# Mutating a minibinder against a cell wall galactomannoprotein

The target is a cell wall galactomannoprotein from the fungal family Cordycipitaceae, possibly a single domain of it. The starting design is a 69-residue, three-helix minibinder. Every structure and effect described here comes from computational prediction, and no binding was measured.

Target sequence: MRLLGLFSVFGLLVAAKAADFQTVRDDIANISAVLQHLDTDAKGIQAGSVGIARSLQLEVDSVQVHKLLLSTTGDTKAAPPFEDHSIDVGGDFLNLQPVINGLLKTITDLQPNLKELSPVVLAILYQLKQDSDVLGKEVAGKLSADFQTVAQQVLGEIDDQFNTAITTFGGKKT

Starting design: MMSDEEREERMNELAAEAGDPDLSIKRLQEIIKEFAELLIDVFGADDEIKEQVWENAREALEELERKEQ

Predicted starting complex, target first:
Amino acid sequence: MRLLGLFSVFGLLVAAKAADFQTVRDDIANISAVLQHLDTDAKGIQAGSVGIARSLQLEVDSVQVHKLLLSTTGDTKAAPPFEDHSIDVGGDFLNLQPVINGLLKTITDLQPNLKELSPVVLAILYQLKQDSDVLGKEVAGKLSADFQTVAQQVLGEIDDQFNTAITTFGGKKT
Amino acid sequence: MMSDEEREERMNELAAEAGDPDLSIKRLQEIIKEFAELLIDVFGADDEIKEQVWENAREALEELERKEQ
């Protein structure tokens, strides 16, 4: 007996709740939590064949980040303009920046152990940078006008951090 | 035609194989290439991302070969 299977069927019959600013806030918090978990796992990576295996497993887990960024982008597109909630959603996105930078620094510090894996690492860095750019632009498009300068600064700083990691692994800036 | 779940399962199998301390350099190179191909497919990566990944792949795999010699 699978209780989880029953909930899955029942969940499919429940009408979808319309996305709003709180949906996007919950999504950003989930992205933050997954990135922090990946950072913890990355810090445990050792040299040698065990470290190579763990690094590739981490790269599979990074597919979850890609999926979360896409679903968050979809929820942001569906949500109405944030209006008075712009400070809350914008604040959440601003707070995501040090989490992203922490993980990118951890990956960059692993470069001597990961340089043979650079095609895999670069695939993830390029894709997540693109996903983050798309999400950031969607979030900015729903923020009130007062937040546009800060939103563009945060987007630029996230792009710079991705490009630093990309160039460390031998890729070209985008 | 693999599903994304099948691709991720194959990627996990390759990751586990890569942990073998007796693995040949040639087999590790094959694993890294196949893993990157699966990952690009799961992402649905655009052509620019694919080009950048493969432009750098040759040097990374050649570096691995030098270390094993």

The binder lies against a mostly helical surface. Its first helix runs past target Leu56 and Val60, with a salt bridge to Lys67. Its second presents hydrophobic side chains to target Val63, Pro119, Val120 and Ile124, among others. Its third follows the target from Tyr126 past Ala123 and Pro119 to Glu116.

Each variant makes one mutation in the template, the best design so far, and is compared with it. The starting design is the first template.

## Isoleucine 32 to histidine

Binder Ile32, in the second helix, rests against target Leu117 and Pro119. With histidine here, the variant ranks far worse and is dropped. The binder has no reliable predicted placement, so new contacts cannot be read. A polar ring probably suits this nonpolar patch poorly.

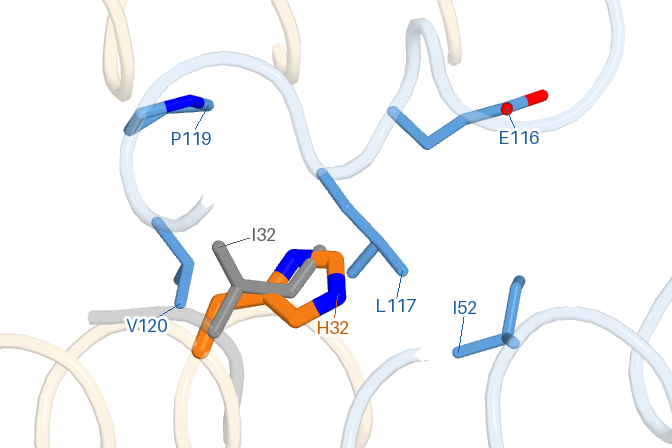
Isoleucine 32 to histidine near target Leu117 and Pro119, with the old side chain gray, the new one orange and target residues blue. Each close-up shows one of several predicted models, with close polar atoms joined by dashes; the text follows the consensus of the predictions, so the two can differ.

## Alanine 45 to methionine

Binder Ala45 sits in the loop after the second helix, just grazing target Gln127. Methionine is predicted to be deleterious, and the template stays. The longer side chain reaches target Ala123, and binder Glu8 gains a hydrogen bond to target Gln64. However, binder Asp46 loses its hydrogen bond to target Gln130, and binder Ile49 leaves target Gln127. Fitting methionine in may displace these neighbors.

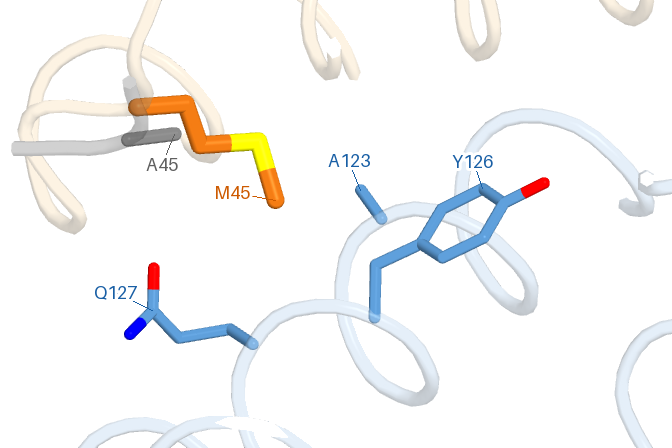
Alanine 45 to methionine, with target Ala123, Tyr126 and Gln127.

## Phenylalanine 35 to tryptophan

From the second helix, binder Phe35 touches target Leu56, Glu59, Val60 and Val120. The tryptophan variant is predicted to bind much more weakly and is discarded. No trustworthy binding arrangement emerges. The double ring is likely too large for a space enclosed by two target helices.

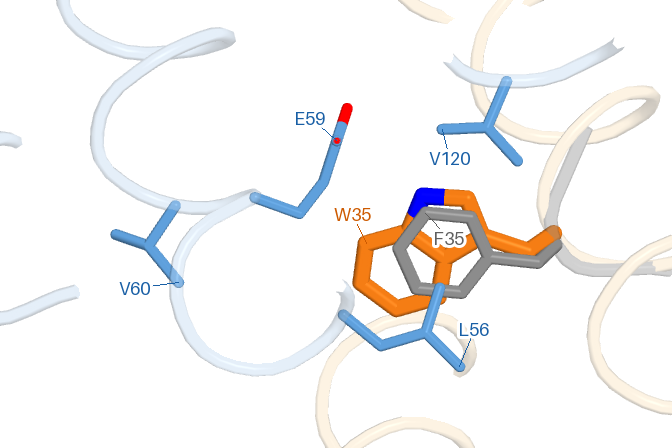
Phenylalanine 35 to tryptophan, with target Leu56, Glu59, Val60 and Val120.

## Isoleucine 40 to valine

Binder Ile40, also in the second helix, only brushes target Ala123. Shortening it to valine is predicted to be neutral, so isoleucine stays. Valine makes the same marginal contact, while binder Asn56 picks up target Pro119. The missing methyl group apparently contributes little.

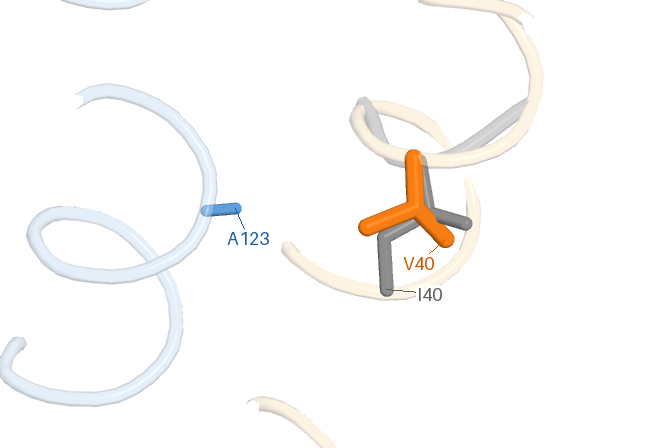
Isoleucine 40 to valine beside target Ala123.

## Phenylalanine 43 to serine

At the end of the second helix, binder Phe43 lies among target Val63, His66, Ile124 and Gln127. Serine ranks worse and is not kept. It still touches His66 and Gln127 and adds a backbone hydrogen bond to His66, while binder Leu39 reaches target Ala123. Contact with target Val63 and Ile124 is gone, which suggests that serine leaves too much of this hydrophobic surface uncovered.

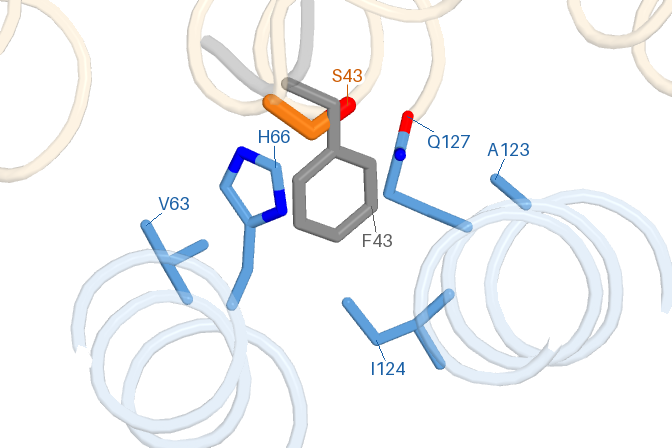
Phenylalanine 43 to serine, with target Val63, His66, Ile124 and Gln127.

## Glutamine 52 to arginine

Binder Gln52, in the third helix, hydrogen bonds to target Tyr126 and lies against both that residue and Lys172. Arginine leaves the ranking about where it was, and the template is unchanged. It touches target Tyr126 and Thr174, and trades the old hydrogen bond for bonds to the backbone of target Lys172 and Lys173. The two sets of polar contacts seem comparable in value.

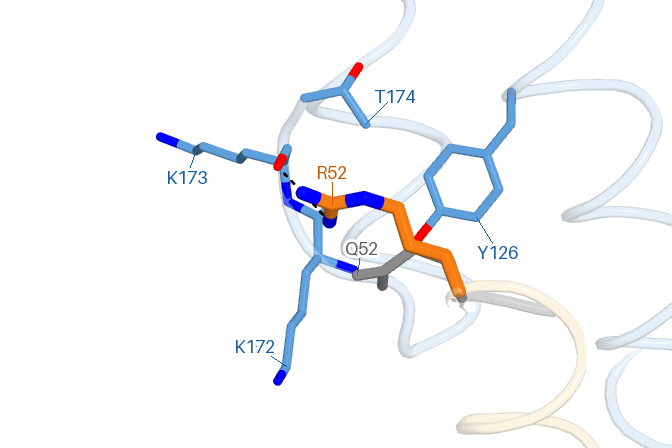
Glutamine 52 to arginine, with target Tyr126, Lys172, Lys173 and Thr174.

## Glutamate 8 to tryptophan

Binder Glu8 forms the first helix's salt bridge to target Lys67. Tryptophan is predicted to be strongly deleterious and is rejected. Its ring lies on target Val60 and Val63, the salt bridge disappears, and binder Asn12 loses contact with target Val60. The bulky ring may disturb how the helix sits, although the contacts do not establish the cause.

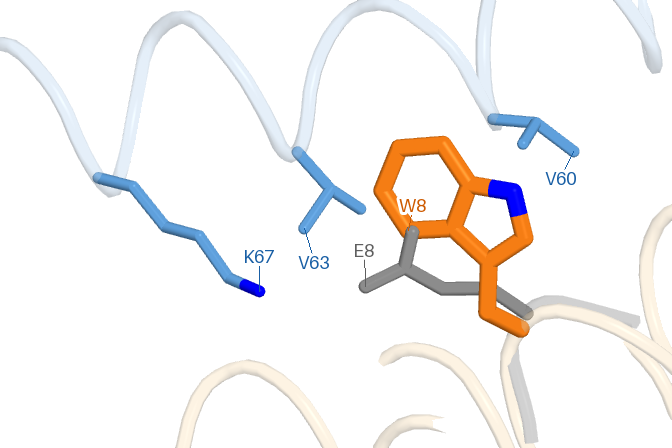
Glutamate 8 to tryptophan, with target Val60, Val63 and Lys67.

## Glutamate 48 to serine

Binder Glu48, early in the third helix, has only a glancing contact with target Thr174. The serine variant ranks about the same and is not adopted. Serine makes no consistent contact with the target, so this position probably lies outside the working interface.

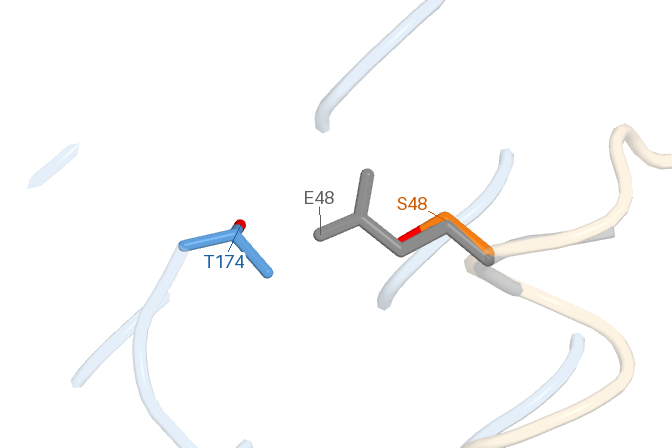
Glutamate 48 to serine near target Thr174.

## Phenylalanine 43 to leucine

This mutation returns to binder Phe43 and its contacts with target Val63, His66, Ile124 and Gln127. The leucine variant is predicted to bind more tightly and becomes the template. Leucine gives up Val63, keeps the others and makes a backbone hydrogen bond to His66. Binder Leu39 gains target Val120 and Ala123, while binder Asn12 loses target Val60.

Serine also made that hydrogen bond, so the bond alone cannot explain the gain. More likely, leucine is compact enough to let the helix settle closer, yet large enough to cover target Ile124.

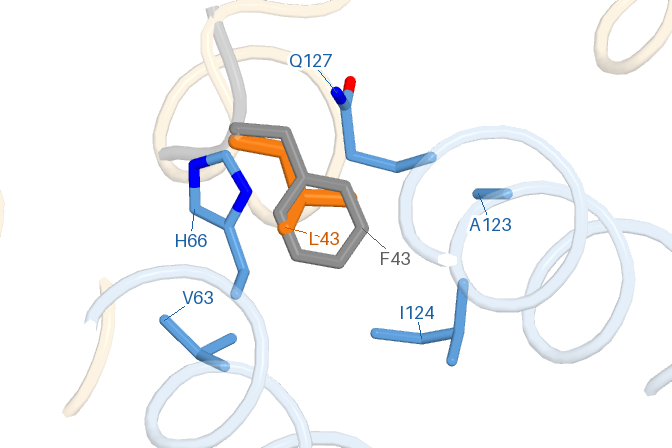
Phenylalanine 43 to leucine, with target Val63, His66, Ile124 and Gln127.

## Phenylalanine 35 to methionine

In the new template, binder Phe35 still touches target Leu56, Glu59, Val60 and Val120. Methionine is predicted to be neutral, and phenylalanine remains. Only the Leu56 contact survives, but binder Ala36 meets target Pro119 and binder Glu55 forms a salt bridge with target Lys172. These gains may offset the losses. The site appears to accept a slimmer hydrophobic side chain more readily than a larger one.

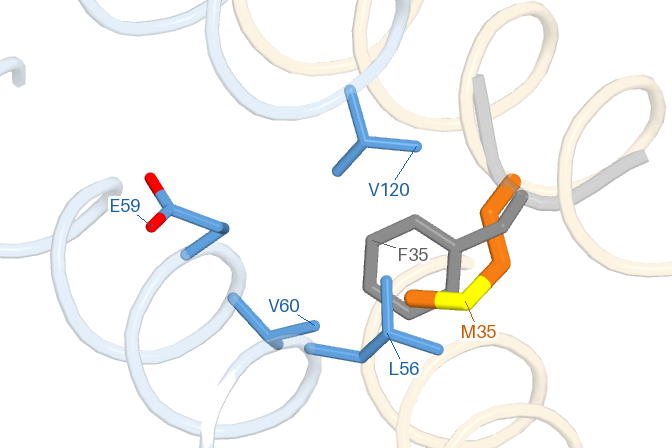
Phenylalanine 35 to methionine, with target Leu56, Glu59, Val60 and Val120.

## Asparagine 56 to threonine

Midway along the third helix, binder Asn56 touches target Ser118, Pro119 and Leu122 and hydrogen bonds to the backbone of Phe169. With threonine the ranking barely moves, so the template stands. Threonine retains only Leu122, and binder Gln52 loses its hydrogen bond to target Tyr126. Such bonds may be worth little because water can replace them.

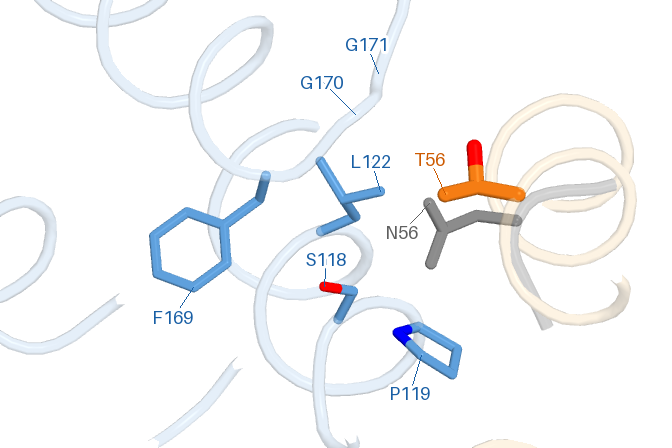
Asparagine 56 to threonine, with target Ser118, Pro119, Leu122 and Phe169.

## Valine 42 to isoleucine

Binder Val42, in the second helix, leans on target Val63. Isoleucine ranks level with the template and is not carried forward. It keeps that contact, and the salt bridge from binder Glu55 to target Lys172 appears again. The added methyl group seems to find no further surface to cover.

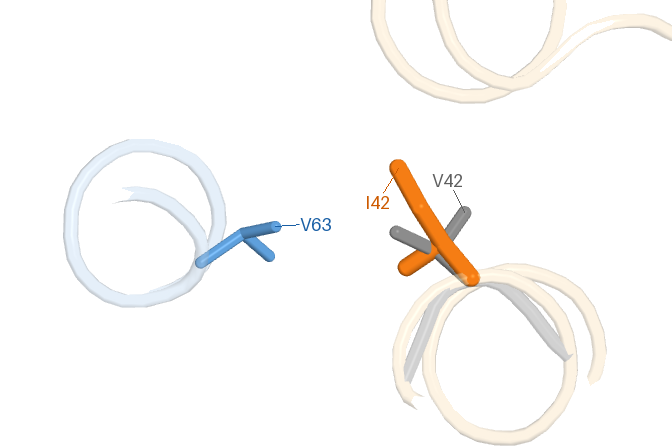
Valine 42 to isoleucine beside target Val63.

## Alanine 60 to valine

Binder Ala60, in the third helix, touches target Pro119. Valine is predicted to be beneficial, and this variant becomes the template, carrying Leu43 with it. The branched side chain holds on to Pro119 and also reaches target Glu116. It probably fills a gap that alanine left between the proline ring and the nonpolar part of the glutamate.

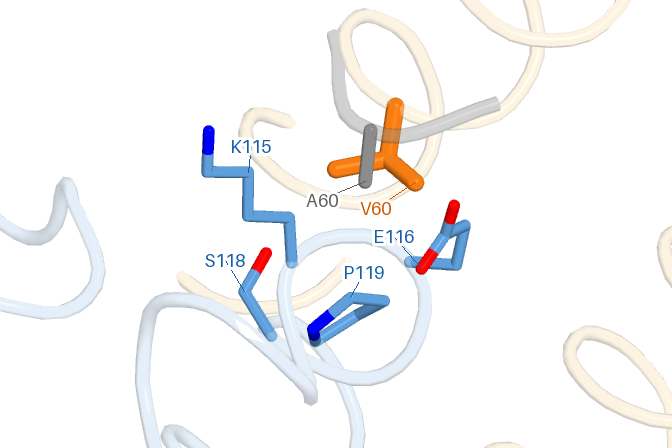
Alanine 60 to valine, with target Glu116, Ser118 and Pro119.

## Asparagine 12 to serine

In this template, binder Asn12 in the first helix again touches target Val60. Serine produces no clear change in rank and is left behind. It hydrogen bonds to target Gln57, which binder Ala15 now also touches, while binder Glu8 loses target Val60. This looks like an even exchange of modest contacts.

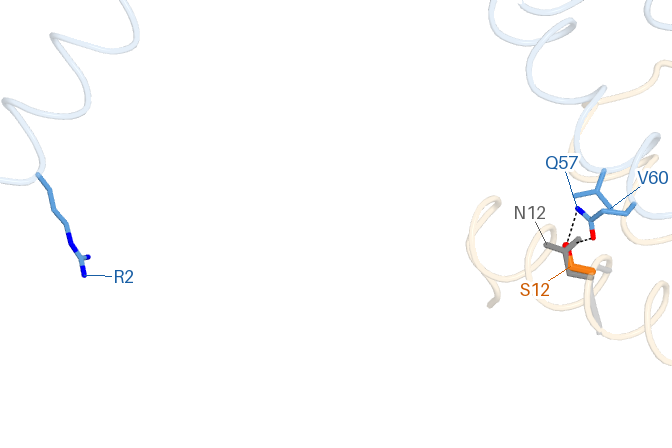
Asparagine 12 to serine, with target Gln57 and Val60.

## Valine 53 to alanine

Binder Val53, in the third helix, sits against target Pro119 and Ala123. The alanine variant ranks far worse, so valine stays. Alanine reaches only Ala123. Although binder Ile32 gains target Pro119, binder Leu39 loses target Ala123, binder Gln52 loses target Lys172, and binder Asn56 loses its hydrogen bond to target Ser118. Removing two methyl groups plausibly opens a central cavity and loosens the surrounding packing.

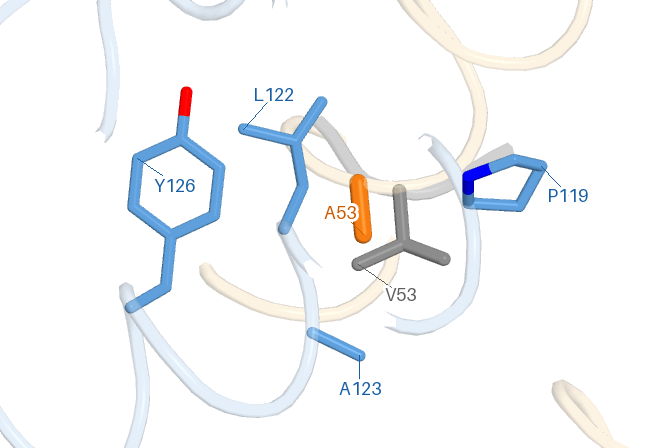
Valine 53 to alanine, with target Pro119, Leu122, Ala123 and Tyr126.

## Glutamate 8 to leucine

Binder Glu8 now touches target Val60 as well as pairing with Lys67. Leucine is predicted to be neutral, and glutamate is retained. The new side chain exchanges both contacts for one with target Val63. The salt bridge therefore looks replaceable, which points to bulk as tryptophan's likelier problem, though that variant used an earlier template.

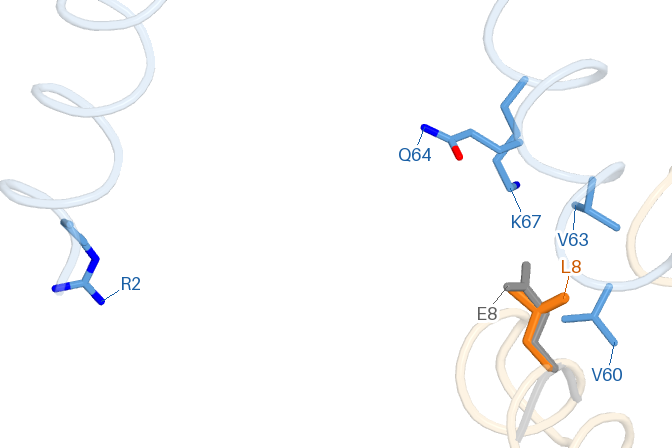
Glutamate 8 to leucine, with target Val60, Val63 and Lys67.

## Proline 21 to aspartate

Binder Pro21, in the loop after the first helix, is barely within reach of target Ser49. Aspartate ranks about the same and is not taken up. It hydrogen bonds to Ser49, while binder Gln52 loses target Lys172. A bond at the rim may gain little over bonding with water.

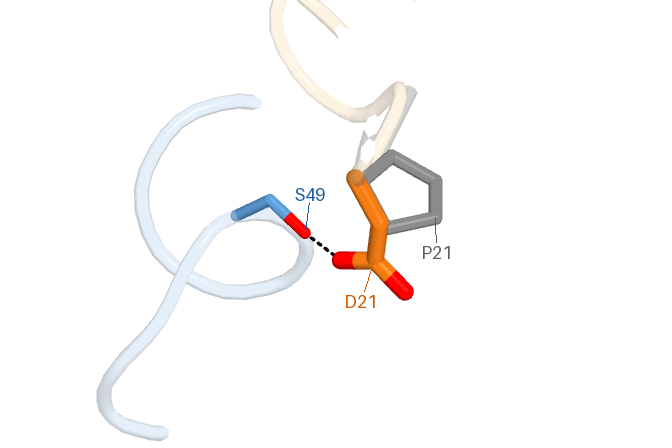
Proline 21 to aspartate beside target Ser49.

## Leucine 39 to glutamine

Binder Leu39, in the second helix, contacts target Val120, Ala123 and Ile124. Glutamine is predicted to bind about as tightly, leaving the template unchanged. It loses Ile124, keeps Val120 and Ala123, and hydrogen bonds to the backbone of Val120. Having a partner for its amide may offset the cost of placing a polar group here.

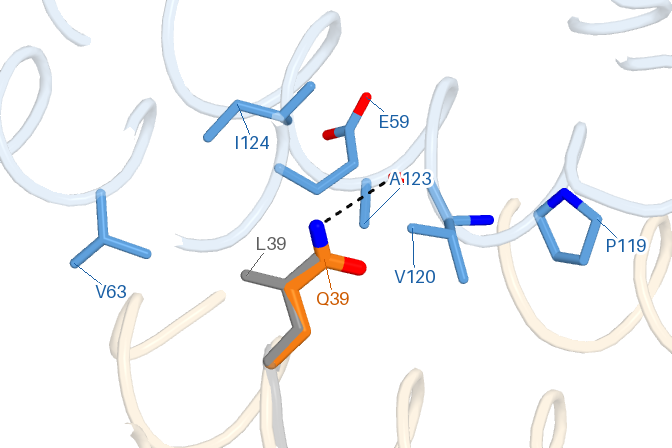
Leucine 39 to glutamine, with target Val120, Ala123 and Ile124.

## The final design

The best design carries two mutations, phenylalanine 43 to leucine and alanine 60 to valine. It ranks better than the starting design, and its interface is predicted with confidence.

Final design: MMSDEEREERMNELAAEAGDPDLSIKRLQEIIKEFAELLIDVLGADDEIKEQVWENAREVLEELERKEQ

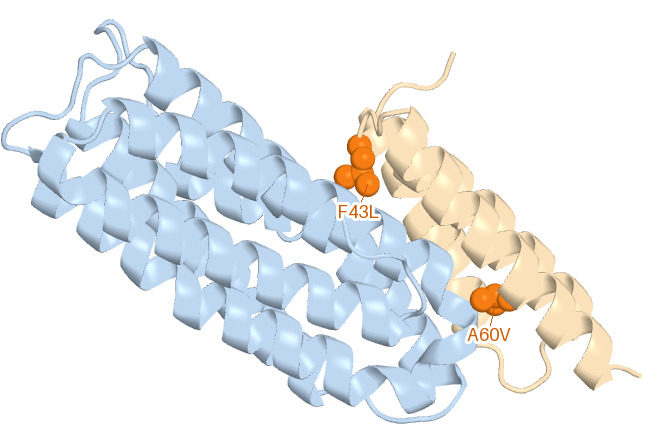
The whole final complex, with the target pale blue, the binder pale orange and the side chains that differ from the start as orange spheres.

## What this target wants from a binder

The predictions favor closely fitted hydrophobic side chains along the target stretch from Glu116 to Ile124, especially around Pro119. On the binder, that means isoleucine at 32 and valine at both 53 and 60. Binder position 43 does best with leucine, facing target His66, Ile124 and Gln127. Position 35 takes phenylalanine or methionine against target Leu56, and position 39 takes leucine or a glutamine that can bond to the target backbone.

The predictions are more permissive at binder positions 12, 21, 40, 42, 48, 52 and 56, where the substitutions tried make little difference. Added hydrogen bonds and salt bridges do not by themselves lift the ranking.

The modelled results argue against tryptophan at binder positions 8 and 35, histidine at 32 and methionine in the loop at 45. They also disfavor shrinking position 43 to serine or 53 to alanine. Overall, they favor side chains that fill the available space without crowding it.